Client: The target is thioredoxin-interacting protein, with this sequence: MVIVRPGNKYEYKFSFGLPEGPLGTSFKEKYGCVDYWVKAFLDRPSQPTQETKKHFEVMELVDINSPDLMAPVSAKKEKKVSCMFIPDGRVSVSARIDRKGFCEGDDISTHADFANTCSHIVVPKAAIVARHTYLANGQTKVLTQKLSSVRGNHIISGTCSSWRGKNLRVQKTRLSILGCNIFRVEYSLLICVSVPGSKKVILDLPLVIGSRSGLSSQSSSMASRASSEMSWIDLNIPDTPEAPPCYMDIIPEDH

The starting design is a nanobody of 116 residues: QVQLQESGGGLVQAGGSLRLSCVASGRSLSDDDMVWFRQAPGKERKFVAAIEDGITDYAESVKGRFTISRDNAKNTVHLQMNSLKPEDTAVYYCHSEDDFTGDEYWGKGTQVTVSS

Predicted starting complex, target first:
Amino acid sequence: MVIVRPGNKYEYKFSFGLPEGPLGTSFKEKYGCVDYWVKAFLDRPSQPTQETKKHFEVMELVDINSPDLMAPVSAKKEKKVSCMFIPDGRVSVSARIDRKGFCEGDDISTHADFANTCSHIVVPKAAIVARHTYLANGQTKVLTQKLSSVRGNHIISGTCSSWRGKNLRVQKTRLSILGCNIFRVEYSLLICVSVPGSKKVILDLPLVIGSRSGLSSQSSSMASRASSEMSWIDLNIPDTPEAPPCYMDIIPEDH
Amino acid sequence: QVQLQESGGGLVQAGGSLRLSCVASGRSLSDDDMVWFRQAPGKERKFVAAIEDGITDYAESVKGRFTISRDNAKNTVHLQMNSLKPEDTAVYYCHSEDDFTGDEYWGKGTQVTVSS
Repeated sequence: MVIVRPGNKYEYKFSFGLPEGPLGTSFKEKYGCVDYWVKAFLDRPSQPTQETKKHFEVMELVDINSPDLMAPVSAKKEKKVSCMFIPDGRVSVSARIDRKGFCEGDDISTHADFANTCSHIVVPKAAIVARHTYLANGQTKVLTQKLSSVRGNHIISGTCSSWRGKNLRVQKTRLSILGCNIFRVEYSLLICVSVPGSKKVILDLPLVIGSRSGLSSQSSSMASRASSEMSWIDLNIPDTPEAPPCYMDIIPEDH
Repeated sequence: QVQLQESGGGLVQAGGSLRLSCVASGRSLSDDDMVWFRQAPGKERKFVAAIEDGITDYAESVKGRFTISRDNAKNTVHLQMNSLKPEDTAVYYCHSEDDFTGDEYWGKGTQVTVSS
């Protein structure tokens, strides 16, 4: 029990851990948000309860050095080319990256093999693509954003080409959001081969954008638990003081 | 909303020339490949020419006669058609596809008629 005197300022420090279990990443976007906040209450006898509220952010921790994210990713695709329903050879693409997880500022070193047996010149391209998925009320909305991109040399008919470590830089972007039920941010390295007069060949290599263990020791502290900061509460105490309690709650707000 | 609009078609005698244009609105053409197709009456749509990032490709039947070019400042692609033949008679369409979503955009077409 704390006795507070009229006209005085009192400061209280407190900390507590976040609730166990998965917490969705804080976000605020056009189609929804997740906010977290704490409330403090001042209860005085015969007075209305006063409250104050402080927002904080929760960030999903994604350690790119976990075994699944350090493993290589590979894919391949072959497409029959047709012009006006007449067969015109094939285009094939195979690709590999040395890991799935990356940080902002990393280069994605891409290894790829292209084969062109169609009669046209084809152009290989790659881009990092962010896909924002909103899920609410049985509805799904997907927004796609192209980030870093590169173009390779064209490939003439009857020839092959390869990339041996063609780099794409991971630009500053939102971290992957994989554990939230109403909003996902997913990344892919897309490799596209343009085929005139036909649909493009698109190869999808999934990515995860996150943080490193060594760098993440600071980020993990910030991401795995919210910083509990001192809450200063301006107490207006009546002339007949009593010992009011001060409380703090964590109330997540979902959409 | 993405729209492609062709222009420059018409009637011309064999051996003549026409210049087609395709103007885009709602997206920049500088980031996409652009393709010209043509469709003769009662026939399937056929590839004519493509341009992507300054690299051009042509159907064998038009090589040396047609030239595709791009004016990024006007968001326009051109098809210069020289030494026209009656078999070039068709409706000409411009086409674009989003590299990474696969969405396709087509113009309404412009008629080219080559009389013998």

How does it sit on the target?

Consultant: Every structure and binding outcome here is computed rather than measured. Numbering runs sequentially along each chain, not by an antibody scheme.

The binder uses its CDR2 and CDR3 loops to cover several target strands and nearby loops. In CDR2, E52 forms a salt bridge with target K125 and a hydrogen bond to target S194, while D53 pairs with target R151. Binder A50 rests on target P196, I55 lies against target I121 and H154, and D57 hydrogen-bonds to target H120. In CDR3, D99 bridges target K125 and K200, and F100 sits among target A126, A127, K146, L190 and C192. This is our first template, meaning the best design so far, on which each variant is built.

Client: Is the D53E, G102Y variant a stronger binder?

Consultant: No, it's predicted to be weaker. Binder D53 pairs with target R151 in the template, while G102 has no steady contact. The variant has no reliable pose. Glutamate keeps the charge but reaches farther, and tyrosine adds bulk where glycine allows flexibility, so either change could be responsible.

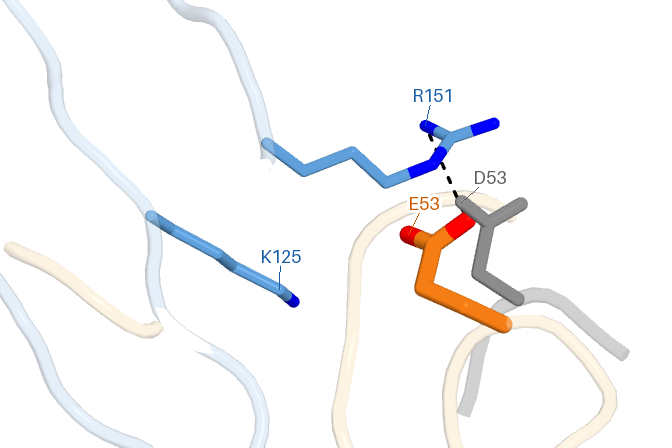
D53E near target K125 and R151, with the old side chain gray, the new one orange and target residues blue. Each close-up shows one of several predicted models, with close polar atoms joined by dashes; the discussion ignores those that don't recur across predictions.

Client: Explain what D53N with F100L does to binding.

Consultant: The pair impairs predicted binding, so the template stays. Asparagine lacks the charge that binder D53 offers target R151, and leucine has less surface than F100 to lay against target A127, L190 and C192. Both losses are plausible causes, but the variant cannot be placed with confidence and their effects cannot be separated.

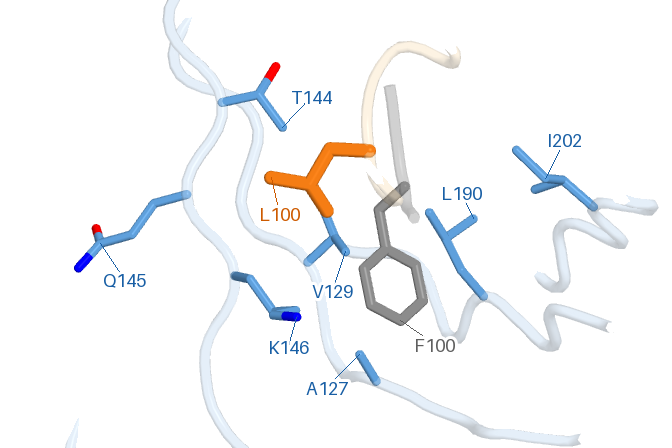
F100L with target A127, V129, T144, Q145, K146, L190 and I202.

Client: Judge the D32H, D57S variant: does binding to the target drop?

Consultant: No, predicted binding climbs sharply, and this becomes the template. Binder D32 has no consistent partner, and H32 only grazes target K146. Position 57 trades its hydrogen bond to target H120 for a light touch on target P196, against which binder E52 now also rests. These modest contacts don't explain so large a gain. Both changes remove a negative charge, but neither can be credited alone.

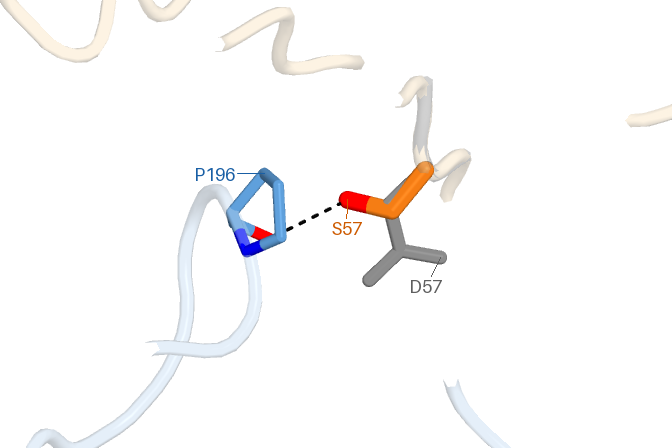
D57S beside target P196, with the old binder laid onto the new pose.

Client: Does D53Y compromise binding relative to the template?

Consultant: Yes, it severely compromises modelled binding. In this template, binder D53 lies against target R151 and hydrogen-bonds to target H154. With tyrosine, no dependable pose emerges. A short acid presumably suits this polar, positively charged spot better than a large, neutral ring.

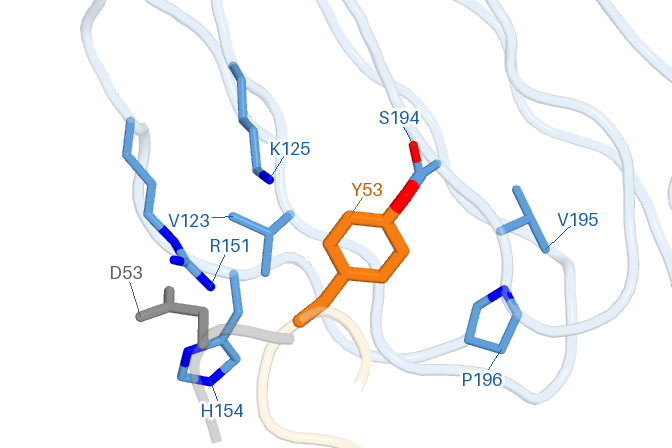
D53Y among target residues including V123, K125, R151 and H154.

Client: Does D99Y reduce the binder's affinity for the target?

Consultant: Yes, it greatly reduces predicted affinity. Binder D99 touches target C192 and forms salt bridges with target K125 and K200, whereas the variant has no trustworthy placement. Losing the charge while adding bulk between two lysines may be too much for this particular template, though that doesn't establish that the position needs an acid.

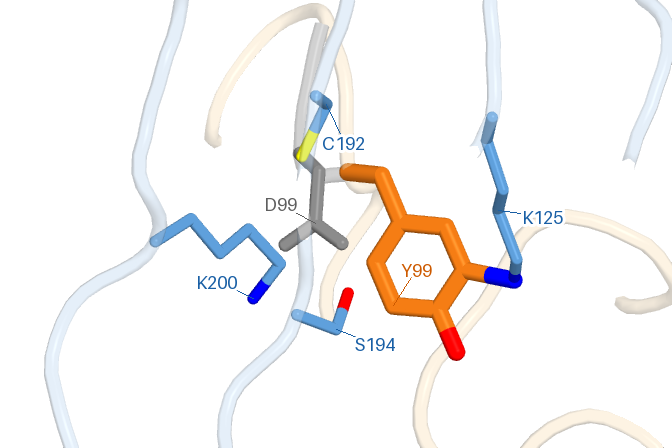
D99Y with target K125, C192, S194 and K200.

Client: Is the variant with F100L alone a stronger binder?

Consultant: No, it's predicted to be far weaker. The ring of binder F100 contacts target K125, A126, A127, K146, L190 and C192, and with leucine the pose becomes uncertain. Those nonpolar side chains and lysine stems form a greasy patch. Leucine is greasy too, so the likely difference is the size and flat shape of the ring.

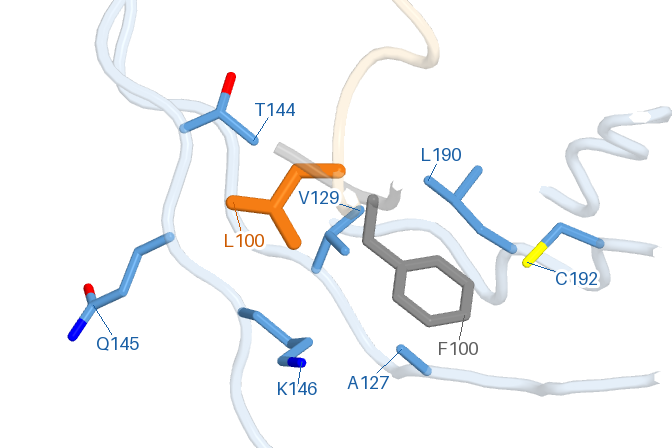
F100L amid target residues including A127, K146, L190 and C192.

Client: Explain what F100M does to binding.

Consultant: It impairs computed binding, and the template stands. Methionine reaches the same target residues as phenylalanine, but the binder shifts. Its D31 loses a backbone hydrogen bond to target R151, A50 leaves target P196, and D53 replaces E52 as the partner of target K125 while also meeting target V123. A flexible chain apparently covers the patch without holding the binder as the ring does.

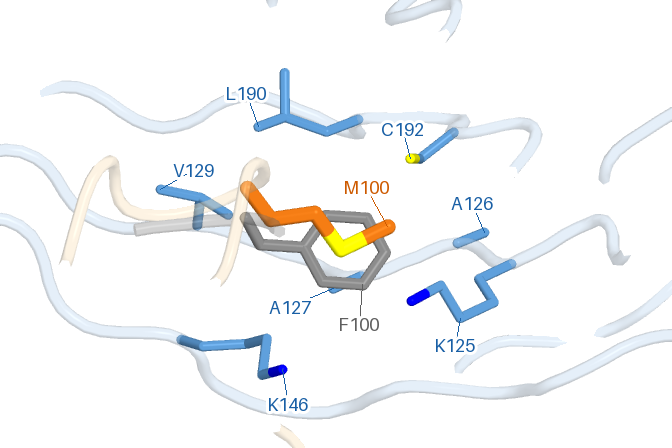
F100M with target K125, A126, A127, V129, K146, L190 and C192.

Client: Judge the D33E variant: does binding drop?

Consultant: No, it climbs in the prediction, and E33 joins the template. In CDR1, binder D33 touches target P196, hydrogen-bonds to the backbone of target G197 and pairs with target K200. Glutamate keeps only the G197 bond, and binder A50 and E52 also lose touch with target P196. The longer side chain may make that bond more comfortably, but the contacts don't account for the gain.

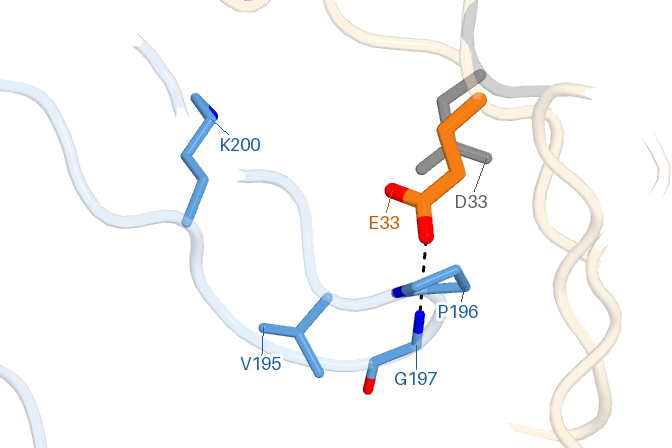
D33E beside target V195, P196, G197 and K200.

Client: Does F100Q with T101G compromise binding relative to the template?

Consultant: Yes, predicted binding suffers badly. In the template, binder F100 covers the nonpolar patch and T101 lies along target T144, Q145 and K146. The variant docks differently: Q100 hydrogen-bonds to the backbone of target K76, and the G101 backbone bonds to target E78 and R90. A polar amide next to a residue with no side chain probably cannot hold the original site.

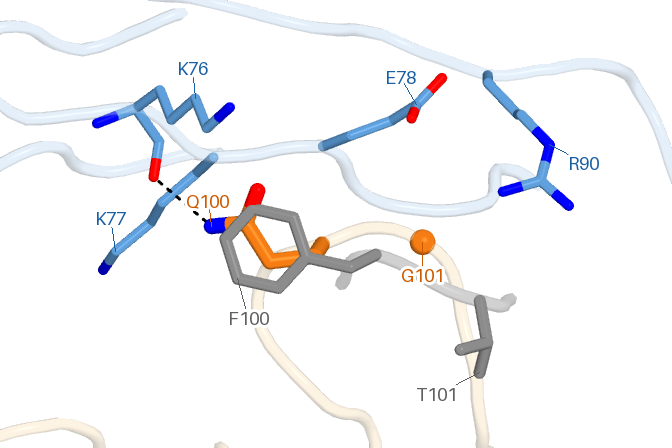
F100Q and T101G near target K76, K77, E78 and R90, with the old binder laid onto the new pose.

Client: Does I55L with T101Y reduce the binder's affinity?

Consultant: Yes, it lowers the expected affinity. Binder I55 touches target I121, H154 and P196, while the differently branched leucine keeps only H154. Y101 retains target T144 and hydrogen-bonds to the backbone of target K146, but loses Q145. New contacts appear with target M84, F85 and K199, yet binder E33 and D53 lose their hydrogen bonds to target G197 and H154. The trade seems unfavorable, though either change could drive it.

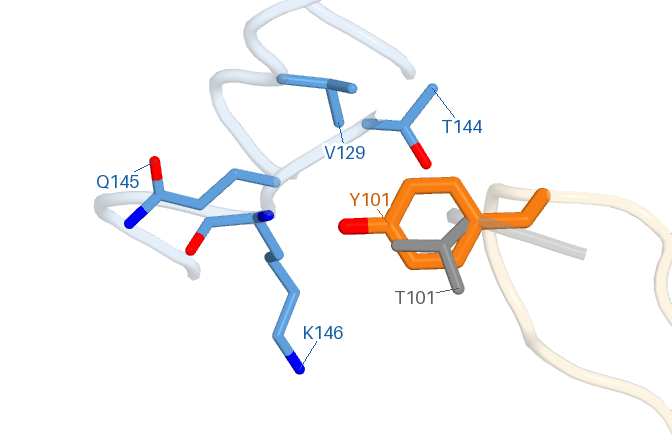
T101Y with target V129, T144, Q145 and K146.

Client: Is the E97F, F100L variant a stronger binder?

Consultant: No, it's modelled as much weaker, with no convincing pose. Binder E97 has no stable contact in the template, while F100 occupies the patch around target A127 and L190. F100L alone is already very damaging in an earlier template, so it could explain this result. The effect of E97F remains unknown.

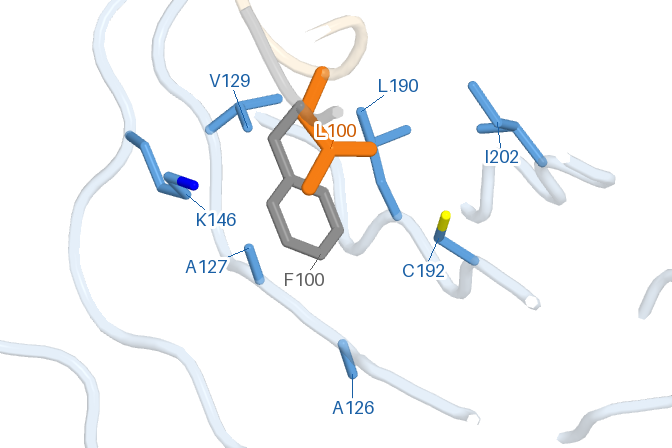
F100L surrounded by target A126, A127, V129, K146, L190, C192 and I202.

Client: Explain what D98E with F100V does to binding.

Consultant: It greatly impairs predicted binding, so neither change is kept. Binder E98 preserves the salt bridge from D98 to target K146, but V100 no longer reaches target K125 or A126. The pose shifts: binder D31 and E52 lose their bonds to target R151, and D53 loses its bond to target H154. New salt bridges to target K125 and K200 evidently don't compensate. The small valine is the likelier cause, although it isn't tested alone.

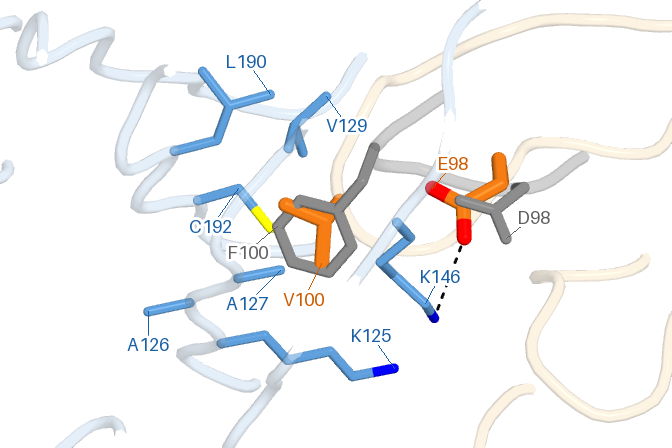
F100V and D98E with target residues including K125, A126, A127 and K146.

Client: Judge the E52D, D99S variant: does binding drop?

Consultant: No, computed binding rises, making this the new template. Binder D52 keeps the salt bridges to target K125 and R151, and exchanges a hydrogen bond to target S194 for contact with P196. S99 gives up the aspartate's salt bridges but hydrogen-bonds to target K125 and still touches K200. Binder E33 and A50 regain target P196, and I55 reaches target V123, though D31 loses its bond to target R151. Shorter side chains may let the loops settle closer, but the credit belongs to the pair.

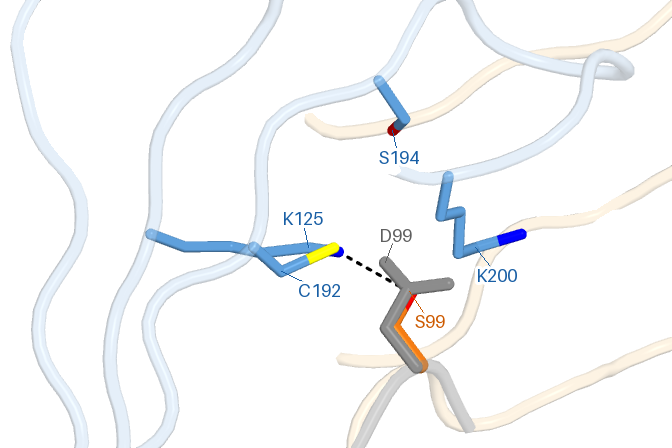
D99S beside target K125, C192, S194 and K200.

Client: Does S57E with S99Y compromise binding relative to the template?

Consultant: No, it's predicted to roughly match the template, which stays. Binder S57 hydrogen-bonds to the backbone of target P196, whereas E57 bonds to target H120 and lies against H120, V195 and P196. Y99 loses the serine's bond to target K125 and rests on target C192 and K200. Tyrosine is thus tolerated here, unlike in the D99Y variant. The changed template may make room for it, or E57 may offset a loss.

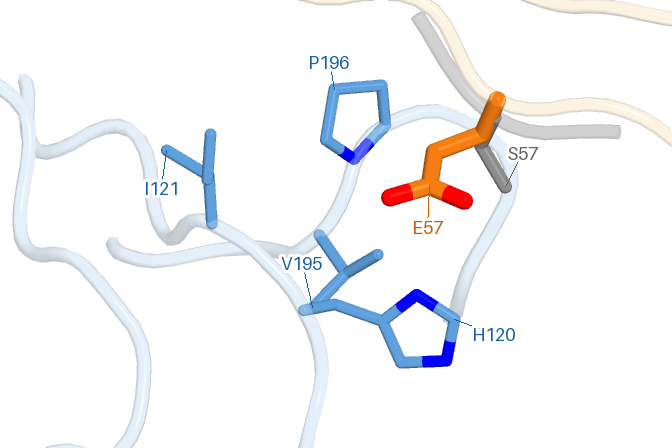
S57E with target H120, I121, V195 and P196.

Client: Does D52R with D53Q reduce the binder's affinity?

Consultant: Yes, predicted affinity falls steeply, and no reliable pose remains. Binder D52 pairs with target K125 and R151 in the template, while D53 touches target R151 and hydrogen-bonds to H154. The changes remove both acids and put a positive charge beside positive target residues, so repulsion and lost pairing are likely explanations.

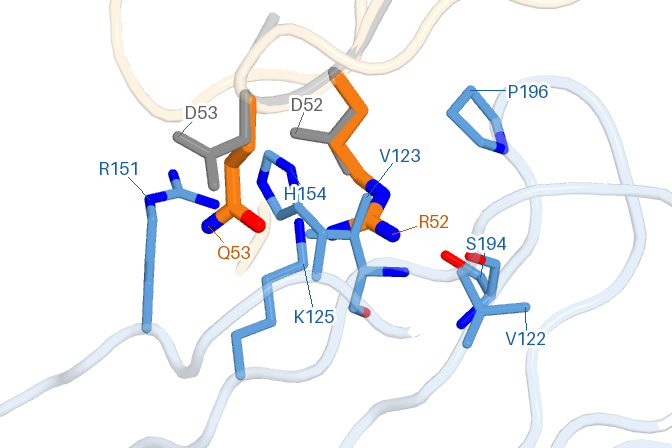
D52R and D53Q near target K125, R151 and H154, with the variant laid onto the earlier design's pose.

Client: Which design comes out best overall?

Consultant: The one carrying D32H, D33E, E52D, D57S and D99S. It is predicted to bind far better than the starting design, with a confidently modelled interface.

Its sequence is: QVQLQESGGGLVQAGGSLRLSCVASGRSLSDHEMVWFRQAPGKERKFVAAIDDGITSYAESVKGRFTISRDNAKNTVHLQMNSLKPEDTAVYYCHSEDSFTGDEYWGKGTQVTVSS

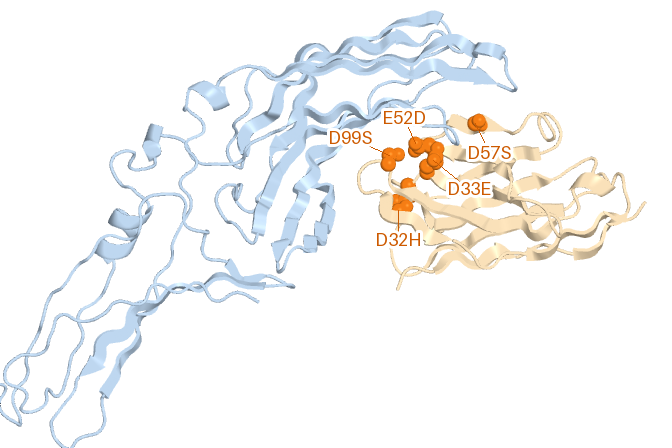
The whole final complex, with the target pale blue, the binder pale orange and side chains that differ from the start as orange spheres.

Client: What does this target want from a binder?

Consultant: The predictions favor phenylalanine at binder position 100, on the nonpolar patch around target A126, A127, L190 and C192. Around it, they favor acids facing the target's positive charges: D52 toward target K125 and R151, and D53 toward target R151 and H154. In the final model, binder D31 and D98 also pair with target K146, and E33 and E97 with target K200. Glutamate is preferred to aspartate at 33, while I55 and T101 supply close packing.

More negative charge isn't always favored, since H32 with S57, and S99 with D52, both improve predicted binding. Binder positions 57 and 99 do well with serine, and tyrosine at 99 depends on the accompanying residues. The predictions argue against smaller, flexible or polar replacements for F100, a bulky ring at 53, and swapping the acids at 52 and 53 for a basic and neutral pair.